Design review of a minibinder against UPF0235 protein EPN97_10845

The site on EPN97_10845, a UPF0235 protein from Alphaproteobacteria, posed a problem of mixed chemistry. Its largely helical surface placed alanines and aromatic rings beside glutamines and acidic side chains, so a binder had to cover nonpolar atoms while leaving polar groups with water or another partner.

Target sequence, possibly one domain of the protein: MPFKIHKQGVTVNVRLTPGARHDGIAGVVDAGDGKKALKISVRSPPEDGKANKELLALLAQEWGLPKSAFSLLSGDTNRQKVVLVAGDGQALFAQLAAWSASLD

Starting minibinder, 89 residues: MKSKKNQEKIDKLFKKFDKIGKELIKMIGNYSYKTSKKVADAMFKEEERILKRQMKKLKFSKEEVKKFKKRLKNDKKEWLKILKKKMKQ

Here is the predicted structure of the unmutated complex.
Amino acid sequence: MPFKIHKQGVTVNVRLTPGARHDGIAGVVDAGDGKKALKISVRSPPEDGKANKELLALLAQEWGLPKSAFSLLSGDTNRQKVVLVAGDGQALFAQLAAWSASLD
Amino acid sequence: MKSKKNQEKIDKLFKKFDKIGKELIKMIGNYSYKTSKKVADAMFKEEERILKRQMKKLKFSKEEVKKFKKRLKNDKKEWLKILKKKMKQ
Repeated sequence: MPFKIHKQGVTVNVRLTPGARHDGIAGVVDAGDGKKALKISVRSPPEDGKANKELLALLAQEWGLPKSAFSLLSGDTNRQKVVLVAGDGQALFAQLAAWSASLD
Repeated sequence: MKSKKNQEKIDKLFKKFDKIGKELIKMIGNYSYKTSKKVADAMFKEEERILKRQMKKLKFSKEEVKKFKKRLKNDKKEWLKILKKKMKQ
């Protein structure tokens, strides 16, 4: 799974494609070394953190969670990113694990 | 034939739900009942959302949707019983 329990919530591995025609979550992909990532496209360009902002908004909307729970832990200028979802780590992991069944 | 294929898709979805539930039970250590209920609520709420979407897409009747939602509610009760048993050990 592209999710890990974190002391502050859950981390999500992301492969971001900025400047795409459409926003969307394309599914789970291999990110190397046996790791998984969510492949996500956003319309916003990569400049000035616009793609990052749109990424966090897209995930918040998809999971029905407040935008304020989302932050970028790494990959500010990199397509490979780690997003923190703040909250109860076990409950969030359970929600996202169940949600991932819909990505086939 | 069409109905059988659609039923098989829902059965496959429940198999995925069962697998996720088993994995989460393995990951749950010495949880309090309050924490364990939060985990169950989050998991089954998302499973219900997925089920409703898939059954609407496959055009199942309202009665069939109600039947499968009841199955999911019963699965949650069983999941919580298993967890309570582990916590007493």

Structures and outcomes alike were computed, with no assay behind them. Each candidate carried substitutions in the incumbent, the best binder up to that point, and was compared with it. The starting design had no reliably predicted position on the target.

Candidate 1. The predicted outcome of p.Glu46Arg, in binder helix 2, was a loss in target engagement. The substitution replaced a negative side chain with a longer, positive one. Neither design could be placed reliably, so no contacts explained the loss, and the starting design was kept.

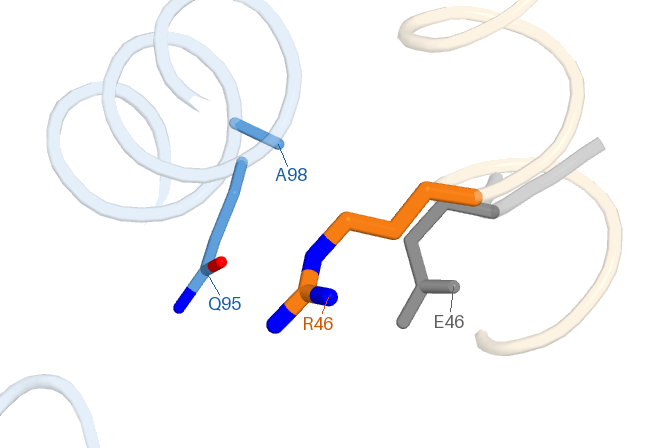
Binder p.Glu46Arg near target Gln95 and Ala98, with the old binder laid onto the new pose, the old side chain gray, the new one orange and target residues blue. These views use one predicted model apiece and draw its polar contacts as dashes; the text counts only contacts that most of the models share.

Candidate 2. Together, p.Glu46Pro and p.Arg53Glu in helix 2 were computed to reduce affinity. Proline tends to disrupt a helix, and the second substitution reversed a charge. Either could have mattered, but the binding geometry remained uncertain and both were dropped.

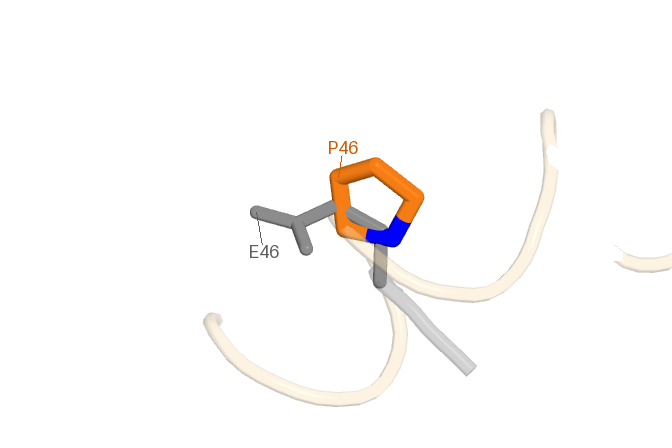
Binder p.Glu46Pro, with the old binder laid onto the new pose and no target residue close enough to draw.

Candidate 3. With p.Lys38Met in helix 2, predicted binding was far stronger than for the incumbent. A well-defined complex emerged, in which binder Met38 rested against target Asp88 and Ala91. Methionine kept a long, flexible side chain without lysine's charge, which plausibly made it easier to bury beside an alanine. This candidate became the incumbent.

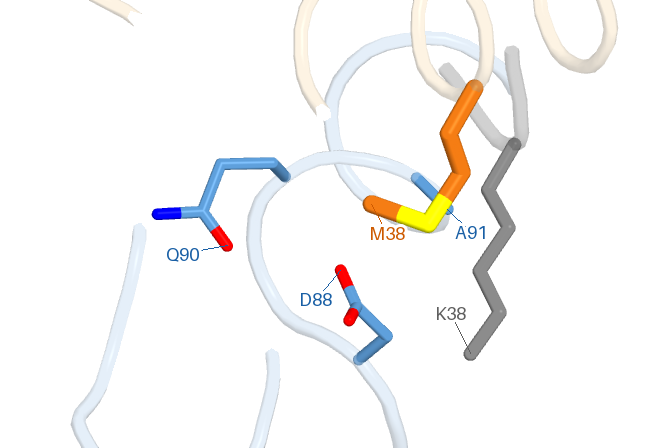
Binder p.Lys38Met with target Asp88, Gln90 and Ala91.

Candidate 4. In the modelled complex, the variant with p.Phe17Leu in helix 1 and p.Glu46Phe in helix 2 bound far less favorably. Binder Phe17 had covered target Ala101, while binder Glu46 had lain along target Gln95, Ala98 and Trp99. The variant had no dependable pose and was set aside. A rigid ring may have fitted poorly in glutamate's place, although neither substitution was tested alone.

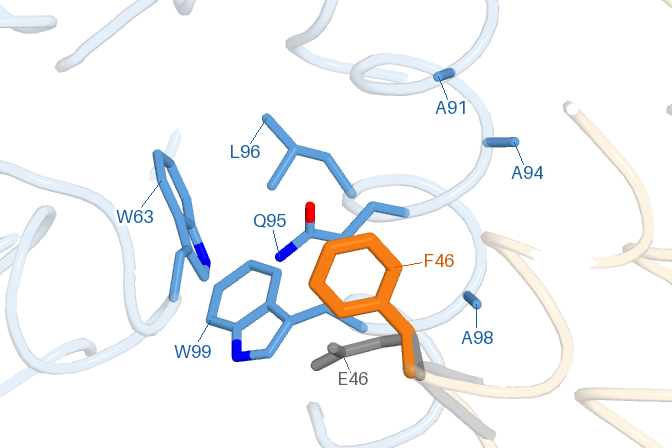
Binder p.Glu46Phe laid onto the earlier pose, among target residues including Gln95, Ala98 and Trp99.

Candidate 5. The loop substitution p.Tyr31Trp was expected to weaken the complex greatly. Binder Tyr31 had leaned on target Gln90, whereas the tryptophan variant could not be positioned with confidence. The larger indole may have been hard to accommodate beside that glutamine. Tyrosine was retained.

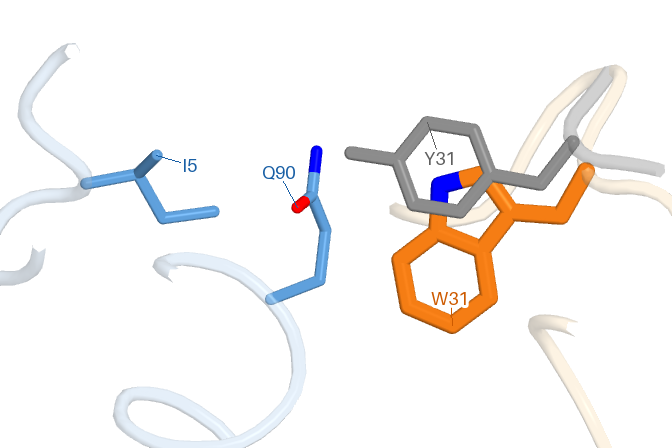
Binder p.Tyr31Trp laid onto the earlier pose, with target Ile5 and Gln90.

Candidate 6. Versus the incumbent, the variant with p.Tyr31Phe in the loop and p.Ala42Leu in helix 2 was predicted to be much the weaker binder. Binder Tyr31 and Ala42 had met target Gln90 and Ala91, respectively, but no reliable arrangement survived. Loss of the tyrosine hydroxyl and crowding of a close alanine pair were both possible causes. Neither substitution was kept.

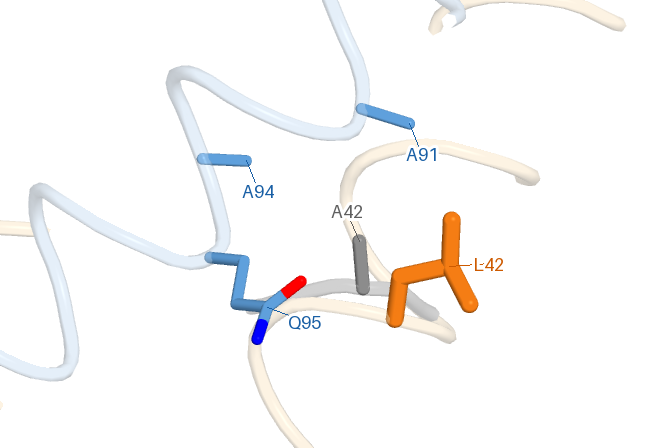
Binder p.Ala42Leu laid onto the earlier pose, with target Ala91, Ala94 and Gln95.

Candidate 7. The computed outcome of p.Phe17Leu in helix 1 with p.Met43Phe in helix 2 was essentially unchanged engagement. Binder Leu17 kept the contact with target Ala101 and also reached Ala98. Binder Phe43 settled against that same Ala98, where methionine had only grazed target Ala94 and Ala98. Meanwhile, binder Ile20 lost its contact with target Ala98, suggesting that nonpolar packing had merely been redistributed. The incumbent stayed.

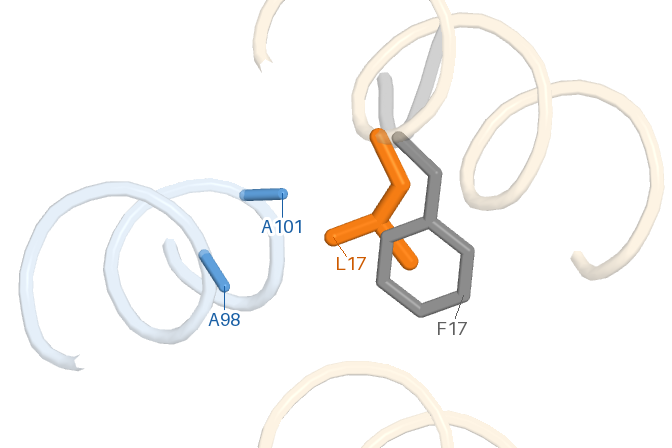
Binder p.Phe17Leu with target Ala98 and Ala101.

Candidate 8. In helix 2, p.Met38Arg was modelled as a sharply affinity-reducing substitution. Binder Arg38 formed a salt bridge with target Asp88 but gave up methionine's packing against target Asp88 and Ala91. In this background, the ion pair may not have repaid the lost packing and the cost of shedding water. Methionine was retained.

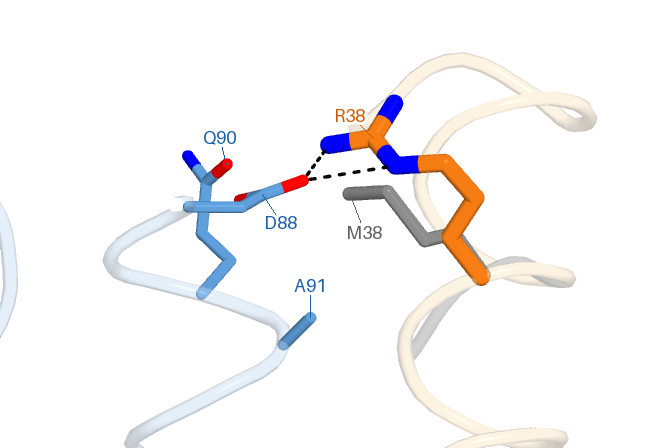
Binder p.Met38Arg with target Asp88, Gln90 and Ala91.

Candidate 9. With p.Leu24Ile in helix 1 and p.Ala42Leu in helix 2, predicted binding was far weaker. Both positions kept their partners: target Phe93 and Ala94 for the first, and target Ala91 for the second. Elsewhere, binder Lys16 gained a hydrogen bond to the backbone of target Asp104, and binder Glu23 met target Met1. However, binder Met38 left target Asp88, and binder Arg49 lost its hydrogen bond to the backbone of target Glu62. Altered branching or added bulk may have shifted the helices, and the pair was discarded.

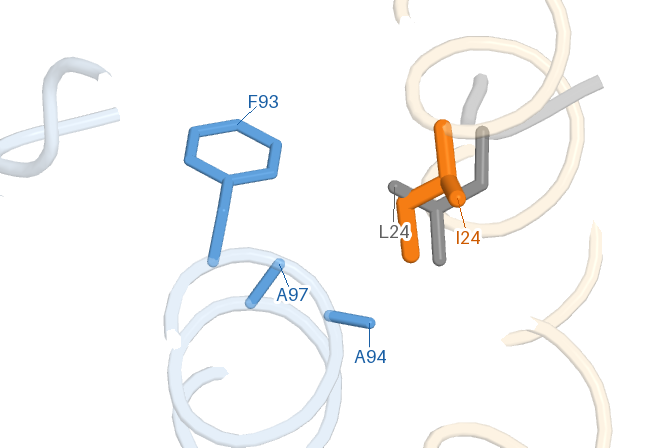
Binder p.Leu24Ile with target Phe93, Ala94 and Ala97.

Candidate 10. In the computed complex, the variant with p.Tyr31Phe in the loop and p.Glu46Asp in helix 2 bound far less favorably. Binder Tyr31 had contacted target Gln90, and binder Glu46 had spanned target Gln95, Ala98 and Trp99. Removing just a hydroxyl and a methylene left the pose uncertain. Polarity at the first position or reach at the second may have mattered, and the incumbent stood.

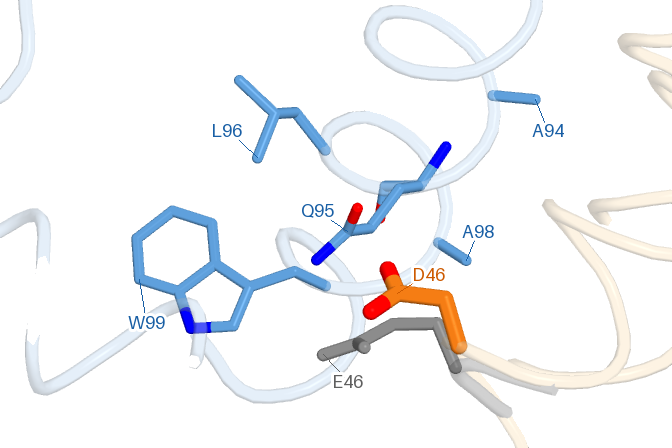
Binder p.Glu46Asp laid onto the earlier pose, among target residues including Gln95, Ala98 and Trp99.

Candidate 11. Combining p.Phe17Met in helix 1 with p.Arg49Ala in helix 2 was expected to weaken the complex severely. Binder Phe17 had rested on target Ala101, and binder Arg49 had donated a hydrogen bond to the backbone of target Glu62, which an alanine side chain could not do. The variant lacked a trustworthy pose, leaving each substitution's share unresolved. Both were dropped.

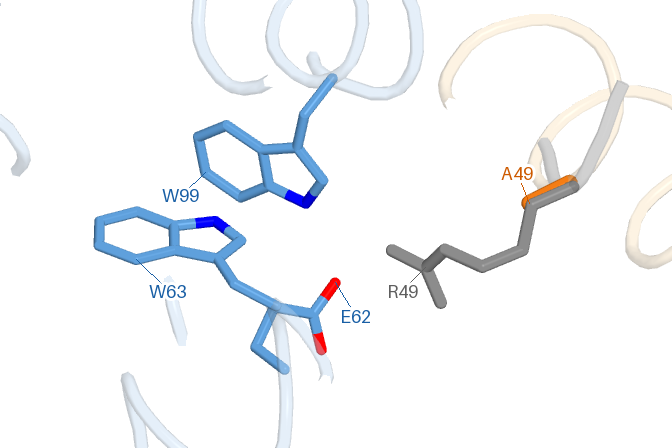
Binder p.Arg49Ala laid onto the earlier pose, with target Glu62, Trp63 and Trp99.

Candidate 12. Versus the incumbent, the variant with p.Met38Arg in helix 2 and p.Phe68Asn in helix 3 was predicted to be the stronger binder. Binder Arg38 replaced methionine's packing with a salt bridge to target Asp88 and a hydrogen bond to target Gln90. Binder position 68 made no persistent target contact before or after, yet it was the only difference from candidate 8. Asparagine therefore seemed to help indirectly when arginine was present, perhaps by changing how the binder's helices sat together. This candidate became the incumbent.

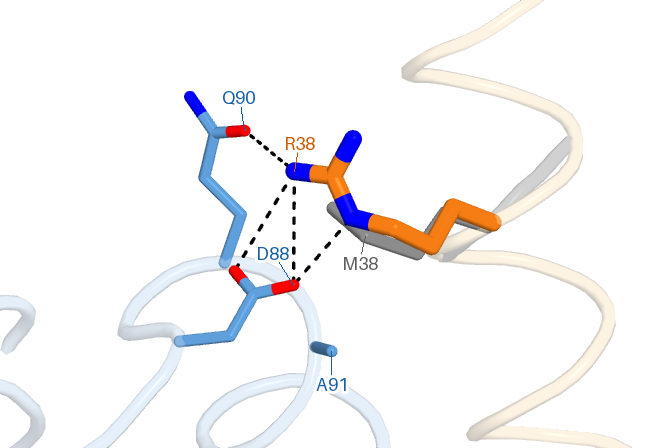
Binder p.Met38Arg beside target Asp88, Gln90 and Ala91.

Candidate 13. The predicted outcome of p.Phe17Arg in helix 1 with p.Tyr31Ser in the loop was a large loss in engagement. Binder Phe17 had covered target Ala101, and binder Tyr31 had both packed against and hydrogen-bonded to target Gln90. The binder now adopted another pose, its Arg17 only brushing target Gln90 and its Ser31 scarcely reaching target Ala101. Removing both rings probably cost packing that had oriented it. Neither substitution was kept.

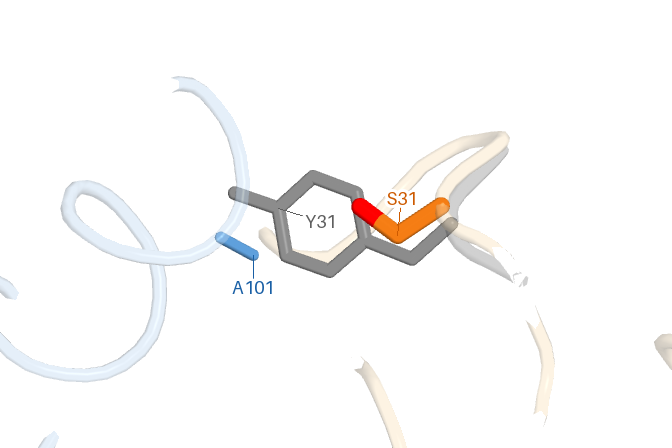
Binder p.Tyr31Ser near target Ala101, with the old binder laid onto the new pose.

Candidate 14. Together, p.Arg38Gln and p.Glu47Asp in helix 2 were computed to reduce affinity greatly. The pose changed, and binder Gln38 found no lasting partner in place of target Asp88 and Gln90. Binder position 47 traded a glancing contact with target Ala98 for one with target Gln90. Loss of the salt bridge was a plausible cause, though it was not isolated. The incumbent remained.

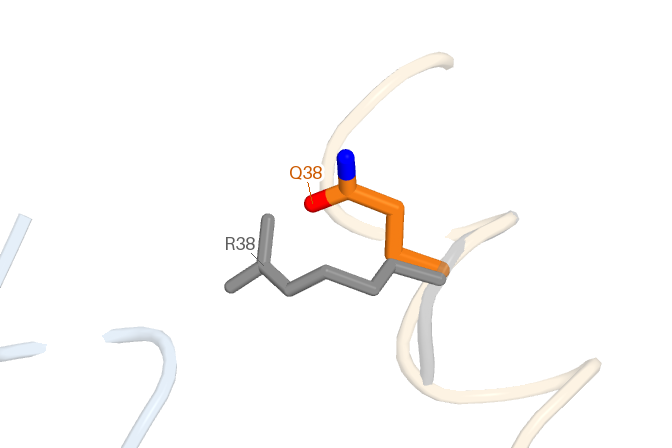
Binder p.Arg38Gln, with the old binder laid onto the new pose and no target residue near enough to draw.

Candidate 15. With p.Lys57Arg in helix 2, predicted binding was about the same as for the incumbent. Neither side chain engaged the target consistently, and both were positive, which probably explained the tolerance. The substitution was not carried forward.

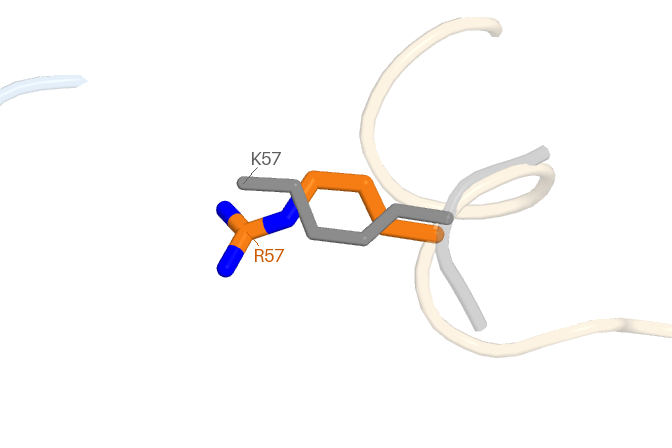
Binder p.Lys57Arg, with no target residue close enough to draw.

Candidate 16. In the modelled complex, the variant with p.Leu24Gly in helix 1 bound less favorably. Binder Leu24 had nestled against target Phe93 and Ala94, whereas glycine held no stable contact, and binder Tyr31 also lost its hydrogen bond to target Gln90. Reduced nonpolar coverage and a more flexible helix were both likely contributors. Leucine was retained.

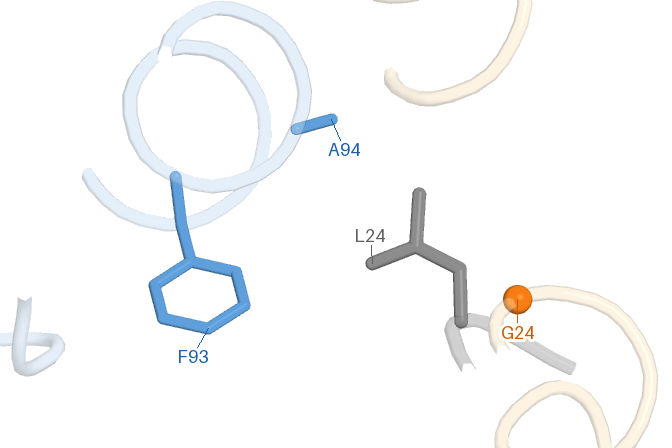
Binder p.Leu24Gly with target Phe93 and Ala94.

Candidate 12 was the best design overall, differing from the start by p.Lys38Arg and p.Phe68Asn. Its interface was confidently modelled, and its predicted binding was far stronger than that of the starting design.

Final sequence: MKSKKNQEKIDKLFKKFDKIGKELIKMIGNYSYKTSKRVADAMFKEEERILKRQMKKLKFSKEEVKKNKKRLKNDKKEWLKILKKKMKQ

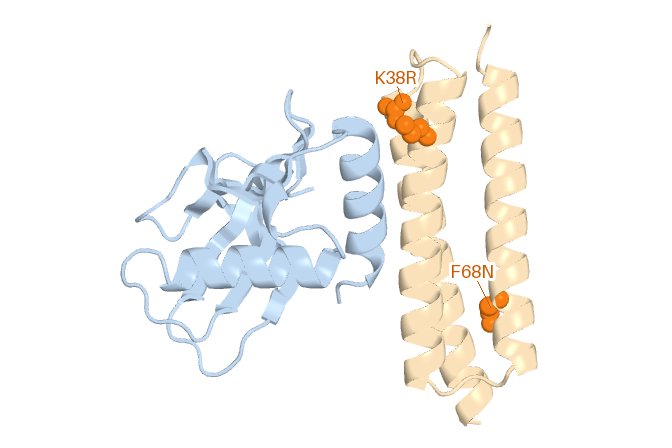
The final complex, with the target pale blue, the binder pale orange and side chains that differ from the start as orange spheres.

The predictions favored a nonpolar face on binder helix 1, where Leu13, Phe17, Ile20, Leu24 and Met27 together covered target Phe93, Ala94, Ala97, Ala98 and Ala101. On binder helix 2, they favored small Ala42 opposite target Ala91 and the longer Glu46 along target Gln95, Ala98 and Trp99. Binder Val39 and Ile50 added packing but were never varied.

Polar contacts flanked this packing. Binder Tyr31 and Arg38 engaged target Gln90, and the arginine also paired with target Asp88. Binder Arg49 and Arg53 held target Glu62, while binder Lys16 hydrogen-bonded to the backbone of target Ala101 and Leu103. At binder position 38, methionine was favored alongside Phe68, and arginine only alongside Asn68.

The predictions argued against tryptophan at binder position 31 and glycine at 24. Less directly, from paired substitutions, they discouraged enlarging binder Ala42, shortening or enlarging Glu46, removing the Tyr31 hydroxyl, or giving up the positive charge of Arg38 or Arg49.